# Fitting a nanobody to the UPF0102 protein Rsph17029_0461

The site on Rsph17029_0461, a UPF0102 protein from Cereibacter sphaeroides, posed a mixed chemical problem. One strand offered backbone hydrogen bonds and greasy side chains right beside glutamates, so a binder had to cover nonpolar surface while accommodating charge. All structures and outcomes here were computed, and experiments might show otherwise.

Target sequence: MSGEVSYYAGQTAEEAVARIYDRSGRPVAARRWRGVSGEIDLIAREGAEVIFIEVKKSKSHAAAAARLSRRQMDRIYGAASEFLAGEPRGQLTASRFDVALVDALGRVEIIENAFAA

Starting nanobody: EVQLLESGGGEVQPGGSLRLSCAASGFTFSTYSMSWYRQAPGKQREWVSVIFRSGSILYAESVKGRFTISRDNAKNTLYLQMSSLRAEDTAVYYCAKRRPPGDTGEFYGVDYWGQGTLVTVKP

Numbering is sequential along each chain, with no antibody scheme. Initially, the nanobody's framework residues Tyr37, Gln44 and Trp47 hydrogen-bonded to the target backbone, while CDR2 and CDR3 met the strand around target Glu109 and nearby helices.

## Candidate 1: Glu106→Ser + Tyr108→Leu

In CDR3, Glu106 grazed target Ile20. Tyr108 lay against target Val5, Ile20 and Val108 and paired backbones with Ile110. The changes were predicted to destabilize the complex. Ser106 only brushed target Ser24, and Leu108 target Ile110, so losing the tyrosine's contacts probably mattered.

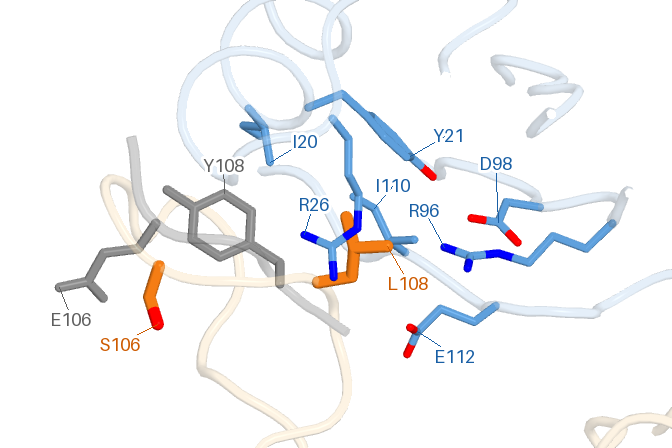
Tyr108→Leu + Glu106→Ser, with old side chains gray, new ones orange, and target residues including Ile20 and Ile110 blue. Each close-up shows one of several predicted models, with close polar atoms joined by dashes; a bond that most other predictions lack is treated as absent in the text.

## Candidate 2: Asp103→Gly + Glu106→Ser + Tyr108→Leu

The same pair came with a change at CDR3's Asp103, which skimmed target Gly3. The predicted effect on binding was strongly negative. No reliable pose emerged. Only the glycine distinguished this from candidate 1, and it may have loosened an already weakened loop.

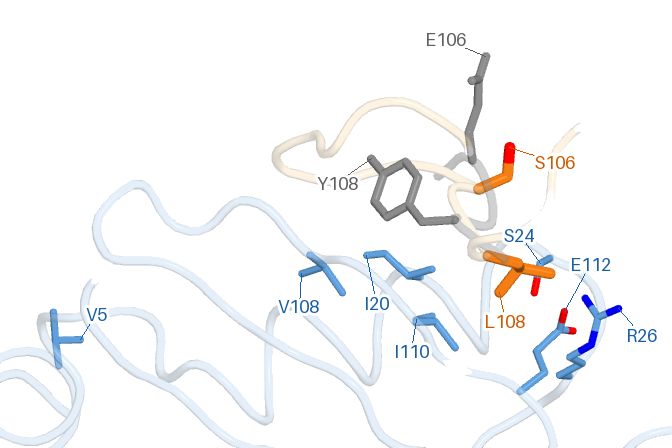
Tyr108→Leu + Glu106→Ser with target Val5, Ile20, Val108 and Ile110.

## Candidate 3: Leu58→Ala + Pro101→Asp + Glu106→Ser

CDR2's Leu58 rested on target Ala62 and Ala65. In CDR3, Pro101 grazed target Gly3, Val108 and Glu109, and Glu106 target Ile20. The set was expected to strengthen the complex and became the running best.

The new residues made little contact, but binder Phe52 gained packing against target Ala62 and Leu101, and binder Glu61 against target Met73. The smaller alanine may have let CDR2 settle closer, though no change was isolated.

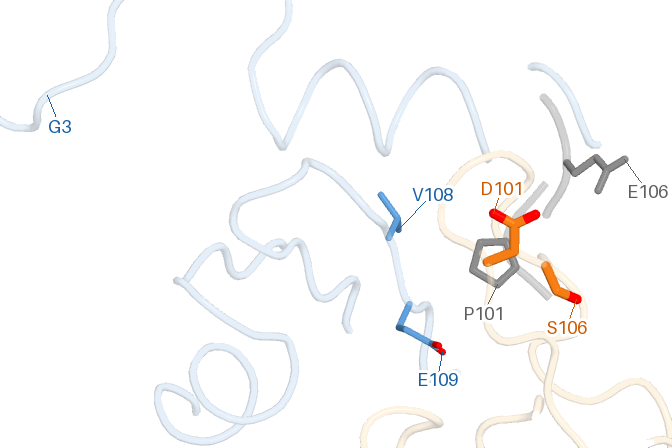
Pro101→Asp + Glu106→Ser with target Gly3, Val108 and Glu109.

## Candidate 4: Ser54→Asp + Tyr108→Leu

In the running best, neither CDR2's Ser54 nor CDR3's Tyr108 touched the target consistently. According to the prediction, the changes made the binder better at holding the target, and both were kept.

Asp54 stayed unengaged, while Leu108 nestled against target Val108 and Ile110 and paired backbones with the latter. Unlike in candidate 1, leucine replaced an idle tyrosine, which may explain the different result.

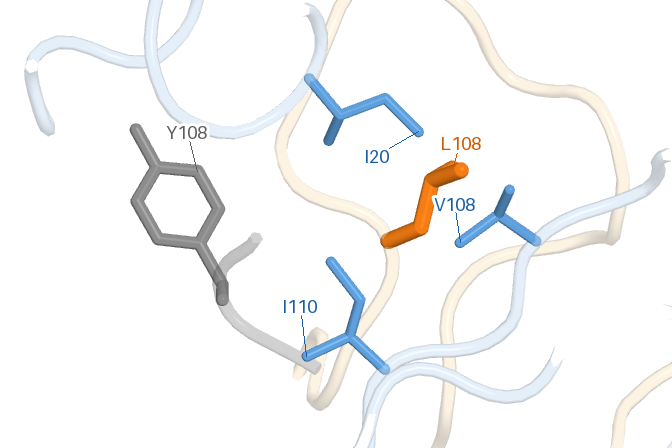
Tyr108→Leu with target Ile20, Val108 and Ile110, the old binder overlaid on the new pose.

## Candidate 5: Arg98→Leu + Asp101→Leu

CDR3's Arg98 formed a salt bridge with target Glu109 and bonded to the target's Ile110 backbone, while Asp101 sat near that like-charged glutamate. Modelled stability was about unchanged, so the running best stood.

In a shifted pose, Leu98 grazed target Glu109, Leu101 met target Ile20, and binder Ser33 hydrogen-bonded to the glutamate. New contacts and reduced repulsion plausibly offset the lost bridge.

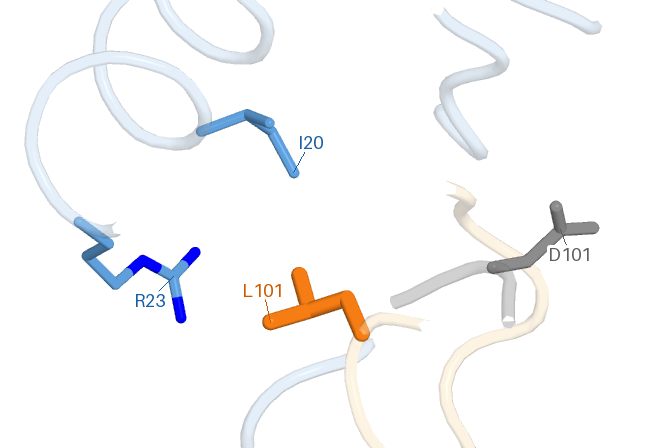
Asp101→Leu with target Ile20 and Arg23, the old binder overlaid on the new pose.

## Candidate 6: Phe52→Leu + Ile57→Glu + Leu108→Tyr

In CDR2, Phe52 contacted target His61, Ala62, Leu101 and Glu109, and Ile57 brushed target Ala62. Leu108 held the target strand. The computed effect on binding was strongly negative.

Leu52 retained only target His61 and Glu109, Glu57 stayed peripheral, and Tyr108 met target Ile20, Ser24 and Ile110 without backbone pairing. The pose moved and framework hydrogen bonds broke, probably a major cost.

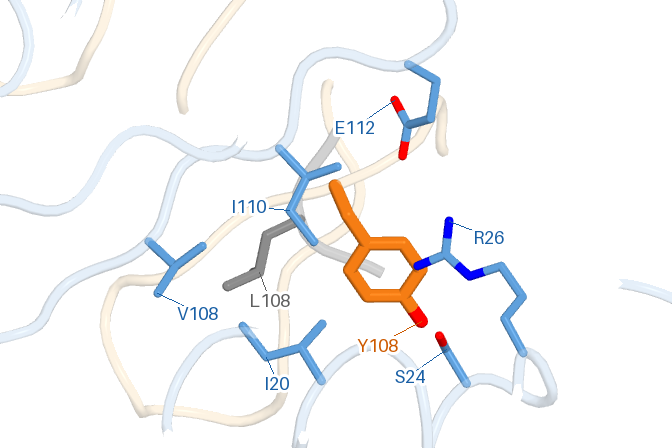
Leu108→Tyr with target Ile20, Ser24, Val108 and Ile110.

## Candidate 7: Phe52→Ile + Arg99→Lys + Phe107→Pro

Phe52 occupied the patch around target Ala62. In CDR3, Arg99 had no lasting partner, and Phe107 lay against target Tyr21, Ser24, Arg26, Ile110 and Glu112. The changes were expected to weaken the complex greatly. The binder could not be placed confidently, perhaps because two well-packed rings disappeared together.

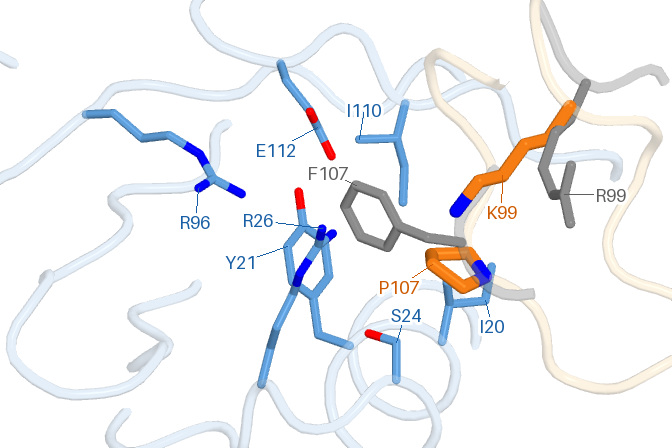
Phe107→Pro + Arg99→Lys with target Tyr21, Ser24, Arg26 and Ile110.

## Candidate 8: Arg98→Gly + Pro100→Leu + Leu108→Met

Within CDR3, Arg98 bridged to target Glu109, Pro100 lacked a steady contact, and Leu108 held target Val108 and Ile110. The prediction had this binder holding the target better, and it became the running best.

The pose shifted. Gly98 and Leu100 made no steady contacts, while Met108 lay on target Ile20 and Ser24 and formed a backbone hydrogen bond with Arg26. Binder Ser33 bonded to target Glu109, Asp101 paired with target Arg23, and Phe107 now ran along the target strand. Adding glycine and removing proline may have freed the loop to rearrange, but the credit belongs to the set.

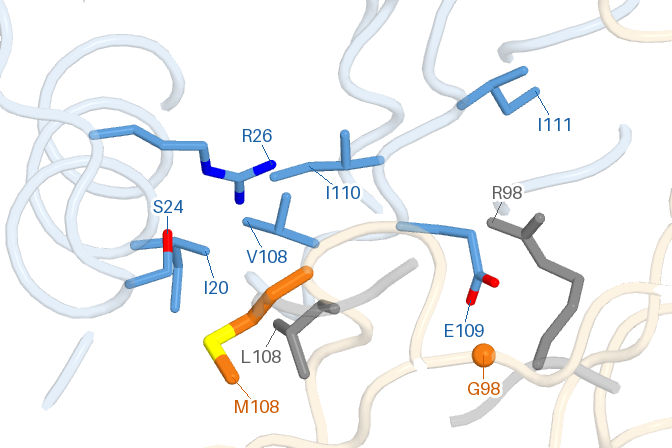
Leu108→Met + Arg98→Gly with target Ile20, Ser24, Arg26 and Glu109.

## Candidate 9: Arg99→Leu + Asp101→Tyr + Phe107→Tyr

Arg99 leaned on target Ser24, Asp101 bridged to target Arg23, and Phe107 paired backbones with target Val108 and Ile110. The changes destabilized the modelled complex.

Tyr107 preserved the pairing, but Leu99 disengaged. Tyr101 met target Ile20 and hydrogen-bonded to Arg23, possibly a poor substitute for a charge pair.

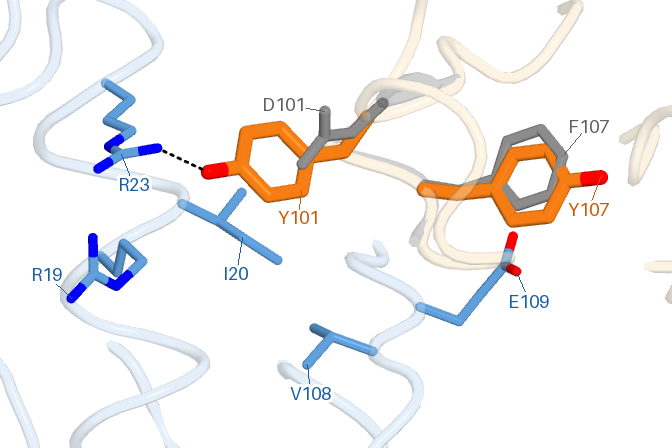
Phe107→Tyr + Asp101→Tyr with target Ile20, Arg23, Val108 and Glu109.

## Candidate 10: Ser56→Met + Arg99→Tyr + Ser106→Tyr

CDR2's Ser56 grazed target Ala62, and Arg99 touched target Ser24. Ser106 fitted against target Ile20 and Val108, hydrogen-bonding to the latter's backbone. The predicted effect was strongly negative.

Met56 reached target Ser60 and Ala62, and Tyr99 made only glancing contacts. Tyr106 met target Arg107 and Val108 without serine's bond, and binder Phe107 lost its bond to target Ile110. Bulk at 106 probably disturbed the strand pairing.

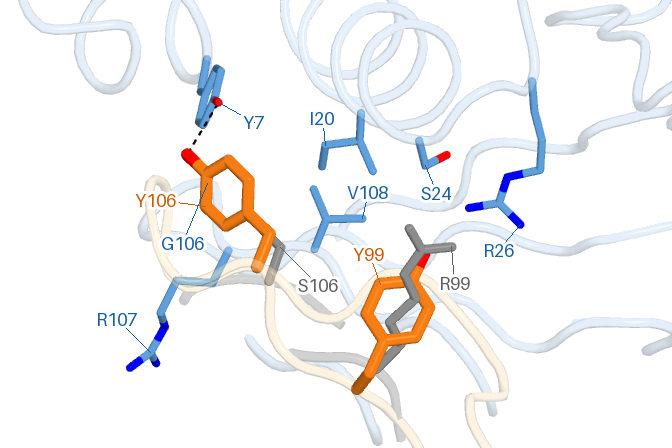
Ser106→Tyr + Arg99→Tyr with target Ile20, Ser24, Arg107 and Val108.

## Candidate 11: Asp101→Leu + Ser106→Tyr + Gly109→His

Asp101 and Ser106 bonded to target Arg23 and Val108 respectively, while CDR3's Gly109 skimmed target Ile110 and Glu112. The set was expected to weaken the complex greatly.

Leu101 lost contact, and Tyr106 and His109 only brushed the target. A new salt bridge from binder Arg53 to target Glu109 apparently could not replace the lost polar anchors.

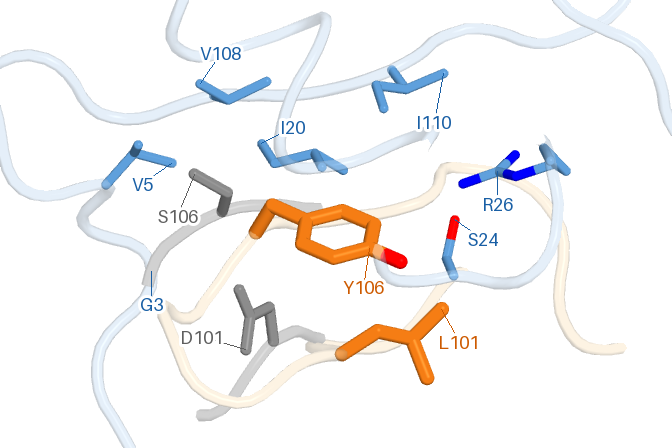
Ser106→Tyr + Asp101→Leu with target Ile20, Val108 and Ile110.

## Candidate 12: Ala58→Ile + Arg99→Tyr + Thr104→Pro

Ala58 grazed target Ala65, Arg99 rested on target Ser24, and CDR3's Thr104 skimmed target Ile20 and Arg107. According to the prediction, the binder became far worse at holding the target. With no trustworthy pose, contacts could not explain why.

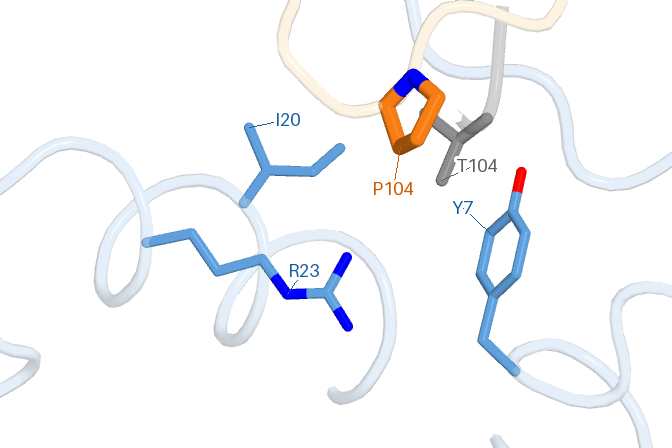
Thr104→Pro with target Tyr7, Ile20 and Arg23.

## Candidate 13: Ser106→Trp + Phe107→Lys + Gly109→Asn

Ser106 and Phe107 hydrogen-bonded to the target strand, which Gly109 touched lightly. The changes were predicted to destabilize the complex severely.

In the altered pose, Trp106 lay on target Arg23, Lys107 had no stable partner, and Asn109 remained marginal. Losing the strand pairing was the likely cause.

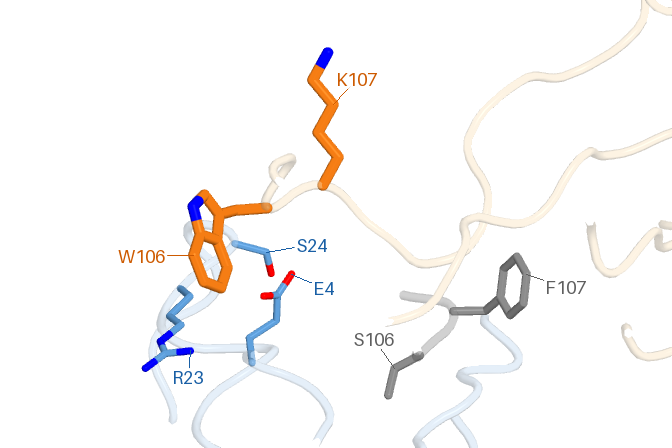
Ser106→Trp + Phe107→Lys with target Glu4, Arg23 and Ser24, the old binder overlaid on the new pose.

## Candidate 14: Phe52→Lys + Arg99→Gln

Phe52 sat among target His61, Ala62, Leu101 and Glu109, and Arg99 against target Ser24. The computed effect was strongly negative. No dependable pose resulted. Despite the nearby glutamate, lysine may have been a poor match for this partly nonpolar patch.

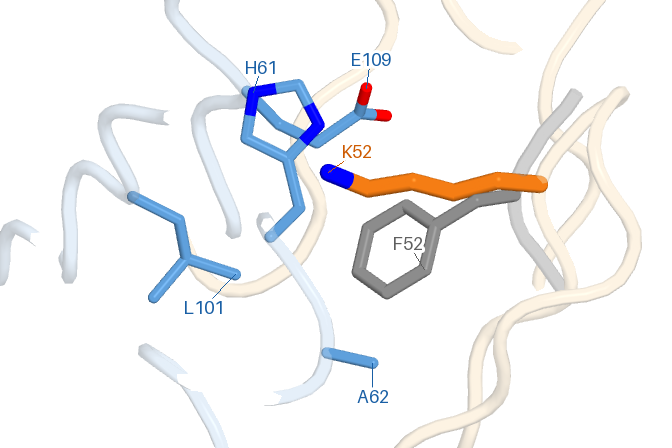
Phe52→Lys with target His61, Ala62, Leu101 and Glu109, the variant overlaid on the earlier pose.

## Candidate 15: Phe52→Leu + Gly98→His + Asp101→Ser

Phe52 covered that same patch, Gly98 had no steady partner, and Asp101 bridged to target Arg23. A much weaker complex was expected. The pose was uncertain, leaving the missing ring, the missing charge and a crowded loop all possible causes.

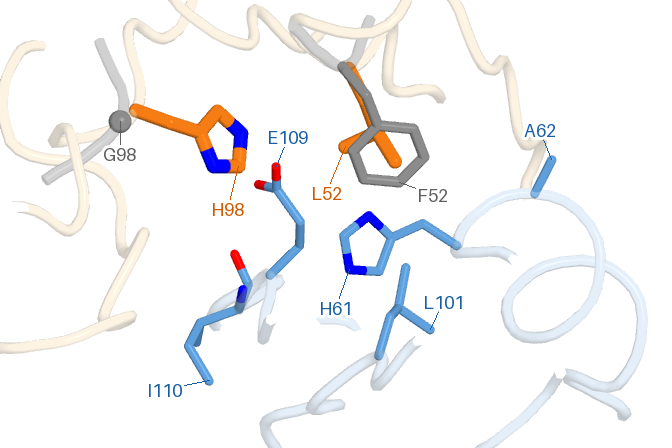
Phe52→Leu + Gly98→His with target His61, Ala62, Leu101 and Glu109.

## Candidate 16: Ser56→Asn + Ser106→Phe + Val110→Met

Ser56 brushed target Ala62, Ser106 bonded to target Val108, and the backbone of CDR3's Val110 bonded to target Glu112. The binder was predicted to hold the target far less well.

Asn56 settled on target Ala62, and Phe106 on target Tyr8, Ile20, Arg107 and Val108, but neither Phe106 nor Met110 kept its predecessor's hydrogen bond. Extra packing apparently did not compensate for these and lost framework contacts.

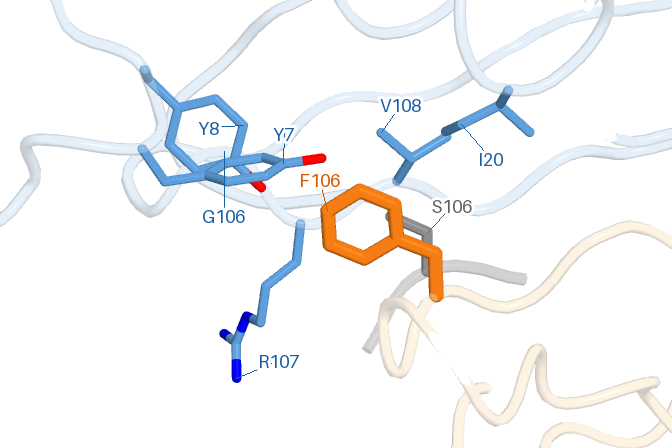
Ser106→Phe with target Tyr8, Ile20, Arg107 and Val108.

## Candidate 17: Ile57→Leu + Arg99→Phe + Val110→Glu

Ile57 grazed target Ala62, Arg99 met target Ser24, and Val110 bonded to target Glu112. The changes greatly destabilized the modelled complex.

The pose moved, Phe99 found target Ile20, Leu57 and Glu110 made no lasting contact, and binder Ser106 lost its hold. Repulsion between the new glutamate and target Glu112 may have contributed.

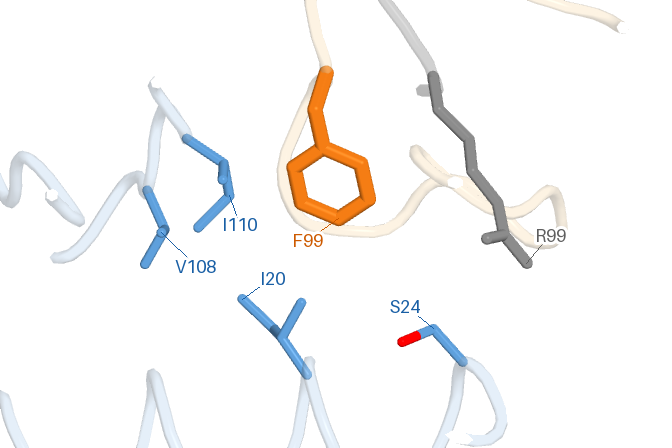
Arg99→Phe with target Ile20, Ser24, Val108 and Ile110.

## What this target wants from a binder

Candidate 8 was the best overall, with a confidently modelled interface and far better predicted binding than the start. It carried Ser54→Asp + Leu58→Ala + Arg98→Gly + Pro100→Leu + Pro101→Asp + Glu106→Ser + Tyr108→Met.

Final nanobody: EVQLLESGGGEVQPGGSLRLSCAASGFTFSTYSMSWYRQAPGKQREWVSVIFRDGSIAYAESVKGRFTISRDNAKNTLYLQMSSLRAEDTAVYYCAKGRLDGDTGSFMGVDYWGQGTLVTVKP

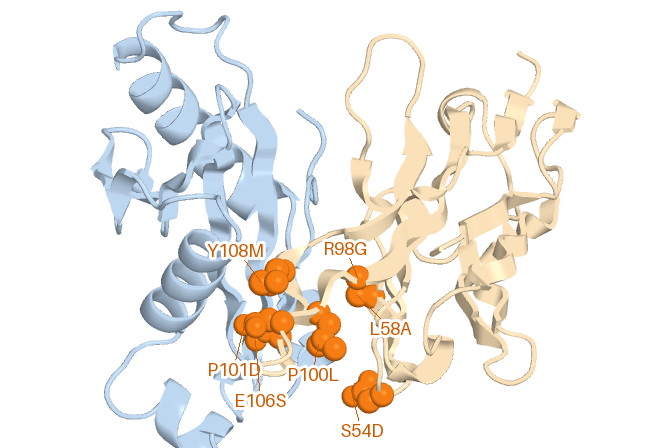
The final complex, with the target pale blue, the binder pale orange, and side chains differing from the start as orange spheres.

The predictions favored a CDR3 hydrogen-bonded along target Val108 to Glu112, using a small, polar Ser106 and the backbones of Phe107 and Val110. Beside it, they favored an acidic residue at binder 101 facing target Arg23, and a flexible, nonpolar Met108 against target Ile20. The binder's aromatic Phe52 covered the patch around target Ala62, its Ser33 gave target Glu109 a polar partner, and framework Tyr37 and Trp47 held target Ile111 to Ala114.

The predictions disfavored sets that replaced binder Phe52, put large aromatics at 106, removed the ring at 107, or changed Arg99 or Val110. Because those changes came in groups, each warning is an inference. Context mattered too: leucine at 108 appeared in both losing and winning candidates, so a side chain is best judged in the pose it will actually occupy.